An antibody Fv against an SPW repeat from Ruegeria

The starting design was an antibody Fv modelled with loops from its heavy chain (HC) and light chain (LC) lying across the helices and loops of an SPW repeat from Ruegeria. All structures and binding changes were computed, and none was checked by experiment.

Target: MRKPIPPRKWLLAAMGIWLVLSPFLLFREETLLQGMAESEALVFMAAGFGALVMAGAGDRSHLLARVAPVSALGASLIAAPATLSFTGHIVATANAWLSGSALIALAVWEVKASRRLRAIS

Starting design: VH: QVQLVQSGAEVKKPGASVKVSCKASGYIFFLFPIHWVRQAPGQGLEWMGQISTFYGLTSYHQNFKDRVTMTRDTSISTAYMELSRLRSDDTAVYYCARNHGHSGGGGAFAIWGQGTTVTVSS VL: DIVMSQSPSSLSASVGDRVTITCKSSQSLYDSRYGRNPLAWYQQKPGKSPKLLIYWASTLESGVPDRFSGSGSGTDFTLTISSLQPEDFATYYCQQSRGLITFGQGTKLEIK

The predicted pose of the binder on its target:
Amino acid sequence: MRKPIPPRKWLLAAMGIWLVLSPFLLFREETLLQGMAESEALVFMAAGFGALVMAGAGDRSHLLARVAPVSALGASLIAAPATLSFTGHIVATANAWLSGSALIALAVWEVKASRRLRAIS
Amino acid sequence: QVQLVQSGAEVKKPGASVKVSCKASGYIFFLFPIHWVRQAPGQGLEWMGQISTFYGLTSYHQNFKDRVTMTRDTSISTAYMELSRLRSDDTAVYYCARNHGHSGGGGAFAIWGQGTTVTVSS
Amino acid sequence: DIVMSQSPSSLSASVGDRVTITCKSSQSLYDSRYGRNPLAWYQQKPGKSPKLLIYWASTLESGVPDRFSGSGSGTDFTLTISSLQPEDFATYYCQQSRGLITFGQGTKLEIK
């Protein structure tokens, strides 16, 4: 019998799916029809795929190995509007900051959950 | 250096097709769409369409959508525009262009190819 | 399609003059997704490709002399050359990308 998937892993997968779809839901016309915002769309799709890969990865016992990639992805999304010069694209910037912050919150939750388990053992 | 280098001049007869190539260098090709713009002699600029270099999806102006096909080959960083059923009024200089690098620069074209003269005469 | 109308169609001026070219769109270009107007200005000399001068209505492209400036919003846009130089004779085009891309018909600038 397989172990239940922790809530944090399926939330990471849900964030990955959102990031892959978000350019086509939030700024579809710019992405597909007007020849604008293609680089923003690719950033979100790459980040979303990365999140899905992390969600599908097998369990890792080392806390840093579980948390560091998710934190790095979240930080990268928060920095992306400035580093890739799309802060003027309001919808894409909001998506990057909110999604990046949510990923960092998932990483913090993983740390807190791990410390609770250690405290009761 | 970022540049777009187009194929050479072509002379065609009415009813034929022409395929113009646009080779990109100096940047990551699939991060920017390629647009095609033409200019008839003594006339202004006319947008023909664009191709998403990553997705391969195209958007054509209605005046050309029945006759134009835009493609790309990402392995050689090259975009193509093919115009079929040529008429004498298709005589023009054909340009490829790339968007500005700052969030598409509002759709502005910072990089232009040198132009390809296509002459359609009987 | 959004129609872009430039005026004048042609213009003669002397070196040192201040030159103003206007561009009107058939509908507002303001794009709330970006908080800006996606309008560009190009210079084209005979036998050459267009050269980008201004994007986002007022932002100067790198390497373009600061005598060029752009202004306007909504439907009315202006390209200004503050002190005309001999190398500025060319045809100038405006371009919008709020919708499918369209260009103005062009303004030919001739030096007296």
């Amino acid at each position: 019998m397989r172990k239940p998937i922790p809530p944090r892993k399926w939330l990471l997968a849900a964030m990955g799916i959102w990031l892959v779809l978000s350019p086509f839901l939030l700024f579809r016309e710019e992405t597909l029809l007007q020849g604008m915002a293609e680089s923003e769309a690719l950033v979100f799709m790459a980040a979303g795929f990365g999140a899905l890969v992390m969600a599908g990865a097998g369990d890792r016992s080392h806390l840093l190995a579980r948390v560091a990639p998710v934190s790095a992805l979240g930080a990268s999304l928060i920095a992306a509007p400035a580093t890739l010069s799309f802060t003027g694209h309001i919808v894409a910037t909001a998506n990057a900051w909110l999604s990046g912050s949510a990923l960092i919150a998932l990483a913090v939750w993983e740390v807190k959950a791990s410390r609770r388990l250690r405290a009761i053992s | 250096q970022v540049q777009l280098v187009q194929s050479g001049a072509e002379v065609k007869k009415p009813g034929a097709s022409v395929k113009v190539s646009c080779k990109a260098s100096g940047y990551i090709f699939f991060l920017f769409p390629i647009h095609w713009v033409r200019q008839a002699p003594g006339q202004g600029l006319e947008w023909m369409g664009q191709i998403s270099t990553f997705y391969g999806l195209t958007s054509y102006h209605q005046n050309f959508k029945d006759r134009v096909t835009m493609t790309r080959d990402t392995s050689i960083s090259t975009a193509y525009m093919e115009l079929s059923r040529l008429r004498s009024d298709d005589t023009a200089v054909y340009y490829c262009a790339r968007n500005h690098g700052h969030s598409g620069g509002g759709g502005a074209f910072a990089i232009w190819g040198q132009g390809t003269t296509v002459t359609v005469s009987s | 399609d959004i129609v872009m109308s430039q005026s004048p169609s042609s213009l003669s001026a002397s070196v040192g003059d201040r030159v103003t070219i206007t561009c009107k769109s058939s509908q507002s270009l303001y794009d709330s997704r970006y908080g800006r107007n996606p309008l560009a200005w190009y210079q084209q000399k005979p036998g050459k490709s267009p050269k980008l001068l201004i994007y986002w209505a007022s932002t100067l492209e790198s390497g373009v002399p600061d005598r060029f400036s752009g202004s306007g919003s909504g439907t009315d846009f202006t390209l200004t050359i503050s002190s005309l130089q001999p190398e500025d004779f060319a045809t100038y085009y405006c371009q919008q990308s709020r919708g499918l891309i369209t260009f103005g018909q062009g303004t030919k600038l001739e030096i007296k």

Numbering is sequential along each chain, and residues without HC or LC belong to the target. HC L31, HC F54 and HC Y55 covered a hydrophobic patch formed by F24, L42 and M45. Nearby, HC S52 hydrogen-bonded to E38, and HC P33 rested on G35 and E38. The third HC loop reached S85 and F86, while LC R33 formed a salt bridge with E30.

The first swap, HC S52G, had an unfavorable effect on predicted binding. The serine hydroxyl had bonded to the E38 carboxylate, and glycine has no side chain to offer in its place. That loss may explain the result, although the variant could not be placed reliably. The starting design remained the baseline.

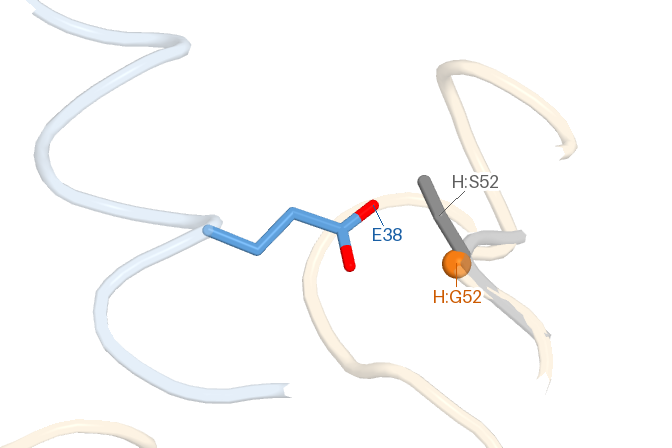
HC S52G beside E38, overlaid on the earlier pose, with the old side chain gray, the new residue orange and the target blue. In every panel, a dashed line is a polar contact in that particular model; the text goes by what most predictions agree on, which may be fewer bonds.

HC Y55F was classed as affinity-enhancing in the prediction and became the baseline. Both rings lay against F24 and M45, so shedding the hydroxyl probably suited these nonpolar neighbors. Elsewhere, HC H35 and HC Q50 gained hydrogen bonds to the backbone of G35 and L32, respectively.

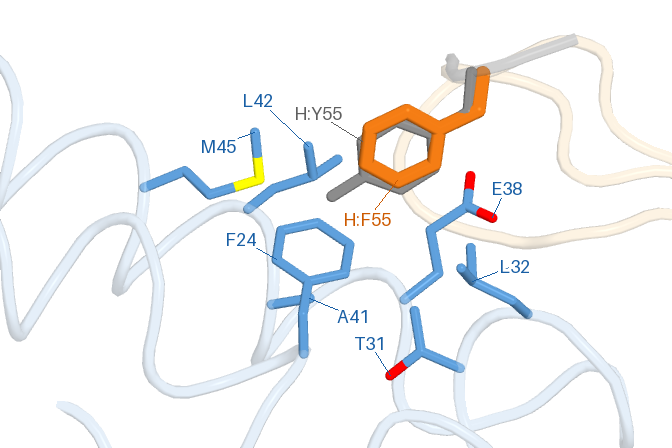
HC Y55F with target residues including F24, L42 and M45.

LC R33H was predicted to make the Fv a more potent binder and was also carried forward. Arginine had formed salt bridges with E29 and E30 and a hydrogen bond to Q34. Histidine gave these up to nestle against F27, R28 and V91, keeping the backbone bond to I90. A compact ring may have been worth more here than charge pairs, which must compete with water. HC H35 and HC Q50 also shifted their bonds to the backbone of Q34 and L33.

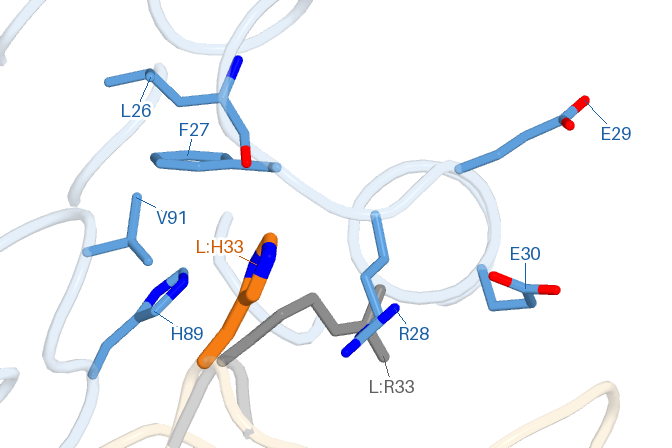
LC R33H with target residues including F27, R28, E29, E30 and V91.

HC S52Y seemed to hurt modelled binding severely and was set aside. It replaced the small hydrogen-bonding partner of E38 with a bulky ring. That ring may have been hard to accommodate in this particular background, but no dependable pose emerged to show why.

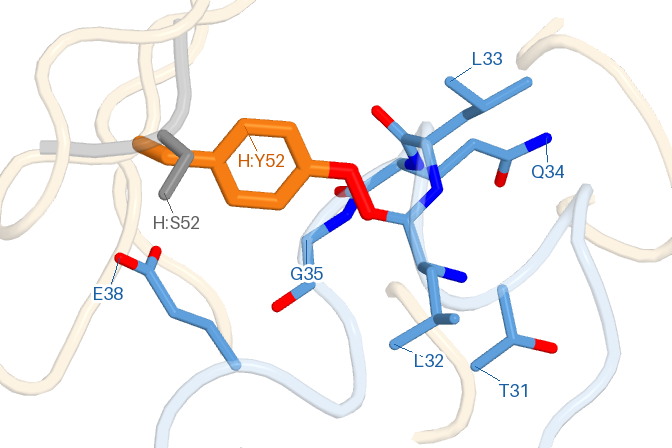
HC S52Y near target residues T31 to G35 and E38.

With LC I101P, the target was expected to be held about as tightly as before, and the baseline stood. Isoleucine had both touched Q34 and bonded to it through the backbone. Proline, which lacks an amide hydrogen, kept only the packing, suggesting that this bond was dispensable.

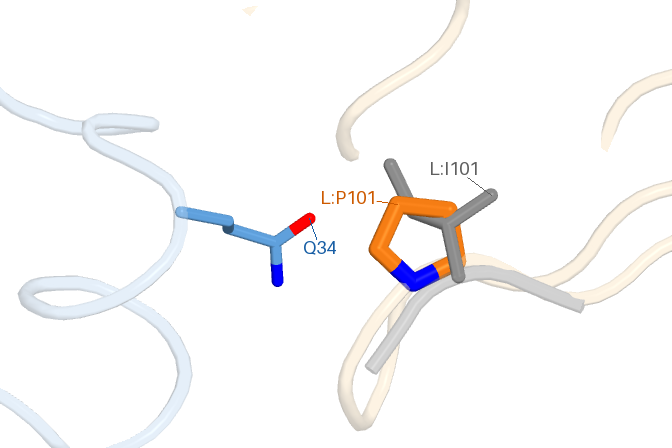
LC I101P beside target residue Q34.

The pair HC S52Y/LC I101P merited a look because it greatly impaired predicted binding. The original residues had bonded to E38 and Q34, and the variant had no trustworthy placement. It resembled the tyrosine swap alone, with no sign of rescue by proline, and was dropped.

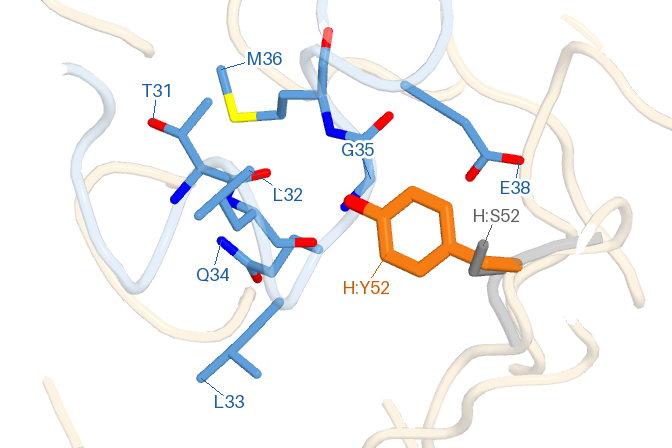
HC S52Y from the paired variant, overlaid on the earlier pose near target residues T31 to M36 and E38.

For HC S103L/LC L100R, the computed effect on binding was strongly unfavorable, and neither swap was kept. The serine had bonded to the backbone of S85 and G88, and the leucine had leaned on Q34. One swap removed a hydroxyl and the other added a charge, but their shares of the loss could not be separated, and the new contacts were uncertain.

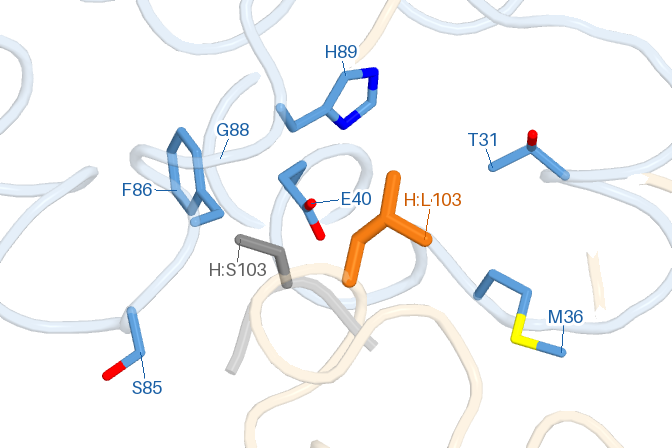
HC S103L with target residues including S85, F86, G88 and H89.

LC H33G fell into the affinity-reducing class by prediction, so histidine stayed. Glycine preserved the backbone bond to I90 but gave up the contacts with F27, R28 and V91, suggesting that the ring itself contributed. LC S32 also lost its bond to R28 and LC Y34 its contact with G88, although the LC R98 backbone gained a bond to R28.

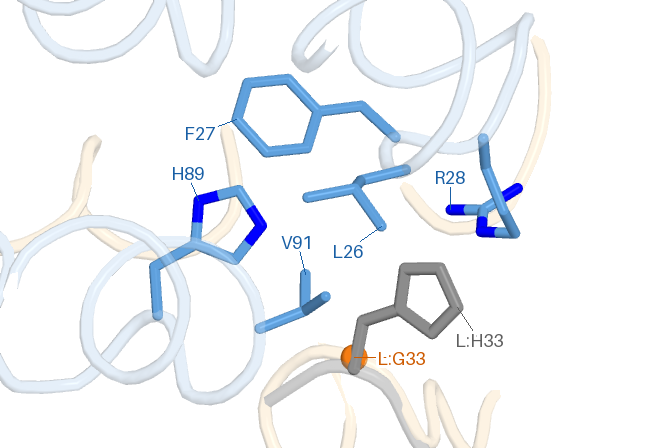
LC H33G with target residues L26, F27, R28, H89 and V91.

LC R98H was expected to leave the binder about equally potent and was not adopted. Arginine had lain against R28, placing two positive charges close together. The histidine variant exchanged this for a backbone hydrogen bond to R28, while LC S32 lost its own bond to that residue. The gains and losses may have cancelled.

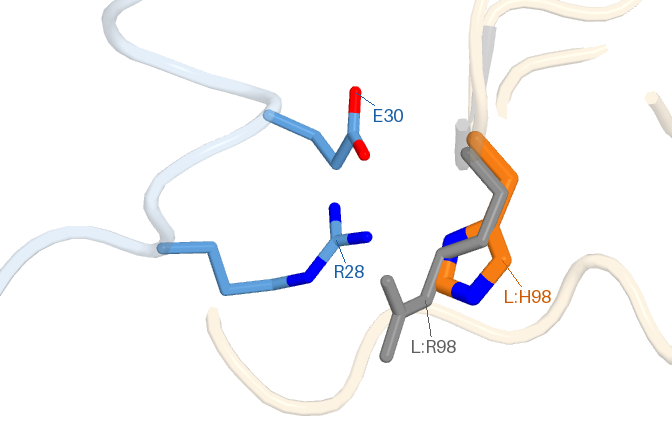
LC R98H beside target residues R28 and E30.

LC H33G/LC R98K appeared to harm computed binding, leaving the baseline unchanged. Lysine stayed against R28 and added a backbone bond to it, while glycine again forfeited the ring's contacts with F27, R28 and V91. Since glycine alone had fared similarly, it was the likelier cause.

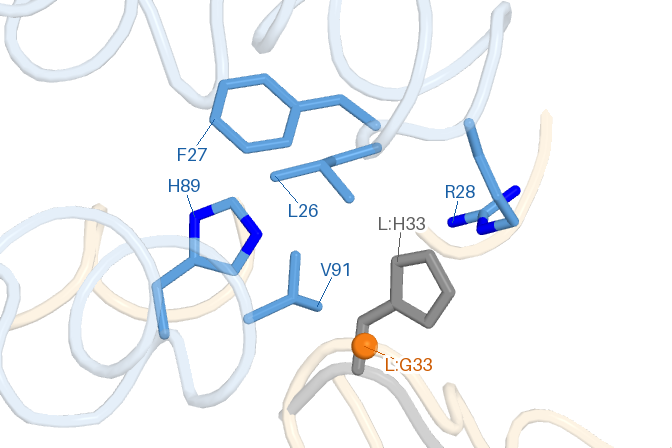
LC H33G from the paired variant, with target residues including F27, R28 and V91.

Had LC H33P/LC L100V been adopted, the target would have been held far more weakly, according to the prediction. Proline touched only V91 and lost the backbone bond to I90 that even glycine had kept. The shorter valine scarcely reached Q34, where leucine had rested. Either change could have deepened the loss.

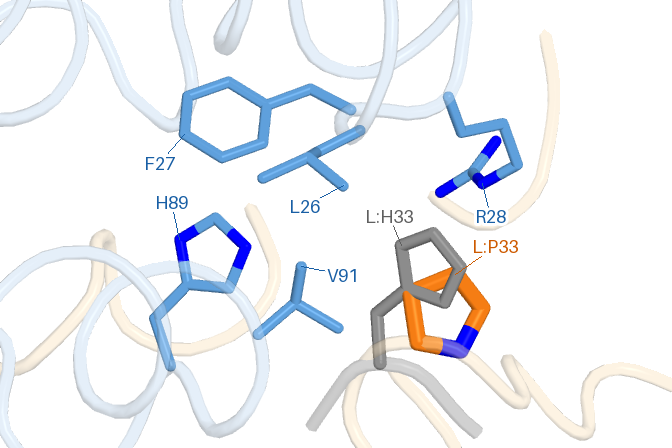
LC H33P with target residues including F27, R28 and V91.

HC S52Y/LC P38L deserved attention because it improved predicted binding, and it became the baseline. In place of serine's bond to E38, tyrosine lay across G35 and E38 and hydrogen-bonded to the L32 backbone. LC L38 only grazed M36, where proline had made no lasting target contact. HC S103 gained contact with F86, and LC Y34 lost a bond to H89. Because the tyrosine had fared badly twice without it, the leucine may have helped the loops adjust to the ring. The contacts did not reveal how, and leucine was never tried alone.

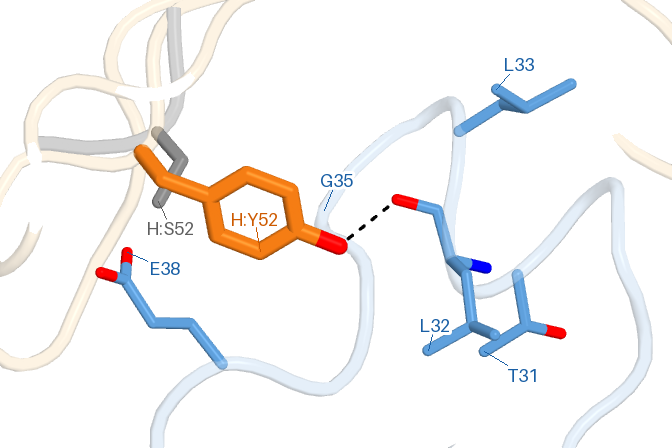
HC S52Y with target residues T31, L32, L33, G35 and E38.

HC G107I/LC D31Q had a highly unfavorable effect on modelled binding and was discarded. The glycine had just brushed M36, and the aspartate had formed a salt bridge with R28. Added bulk in the HC loop or the lost LC charge could have been responsible, but no reliable pose was obtained.

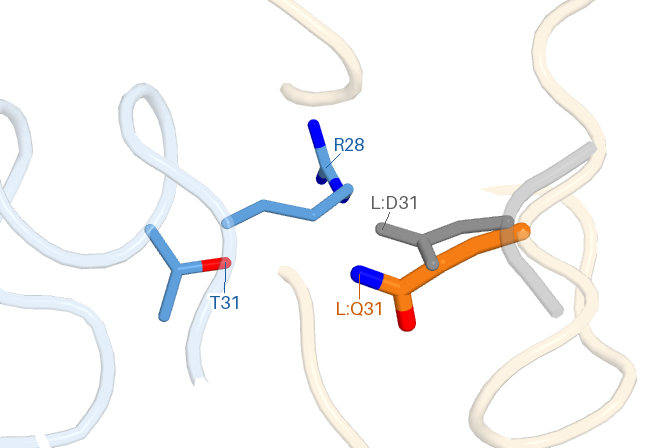
LC D31Q overlaid on the earlier pose, beside target residues R28 and T31.

HC P33Y was classed as sharply affinity-reducing in the prediction, and proline was retained. Its small ring had sat against G35, where the lack of a side chain allows a close approach. Tyrosine may have crowded that spot or altered the loop, though its placement was unresolved.

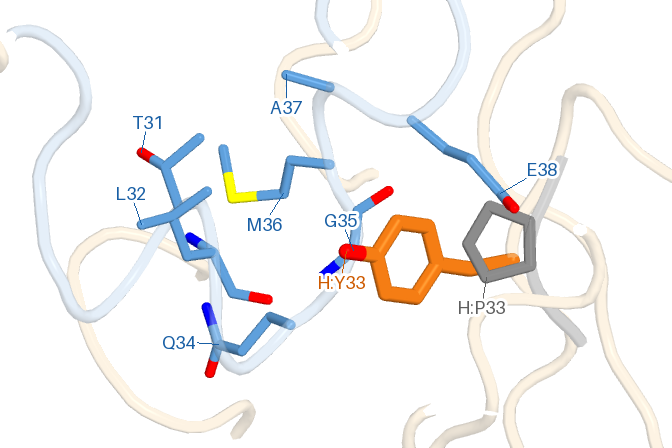
HC P33Y overlaid on the earlier pose, near target residues including Q34, G35 and E38.

The best design carried HC S52Y/HC Y55F/LC R33H/LC P38L. It was predicted to bind far better than the starting design, with a confidently modelled interface.

Final design: VH: QVQLVQSGAEVKKPGASVKVSCKASGYIFFLFPIHWVRQAPGQGLEWMGQIYTFFGLTSYHQNFKDRVTMTRDTSISTAYMELSRLRSDDTAVYYCARNHGHSGGGGAFAIWGQGTTVTVSS VL: DIVMSQSPSSLSASVGDRVTITCKSSQSLYDSHYGRNLLAWYQQKPGKSPKLLIYWASTLESGVPDRFSGSGSGTDFTLTISSLQPEDFATYYCQQSRGLITFGQGTKLEIK

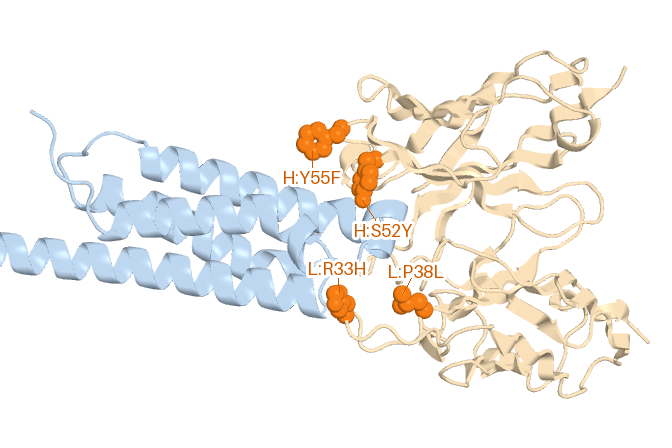
The final complex, with the target pale blue, the binder pale orange and the side chains that differ from the start as orange spheres.

Overall, the predictions favored nonpolar rings at HC 54 and HC 55 over L42 and M45, and a compact ring at LC 33 against R28 and V91, with its backbone free to bond to I90. Polar side chains at HC 35, HC 50 and HC 59 held the backbone of L33 and Q34, while the third LC loop bonded to Q34 through its own backbone. Tyrosine at HC 52 was favored only alongside leucine at LC 38; otherwise serine did better. LC 98 and LC 101 tolerated the single swaps tried.

The predictions argued against glycine at HC 52 or LC 33 and a bulky ring at HC 33. On the weaker evidence of paired swaps, they also favored avoiding proline at LC 33 and keeping small residues at HC 103 and HC 107, leucine at LC 100, and an acidic side chain at LC 31 facing R28.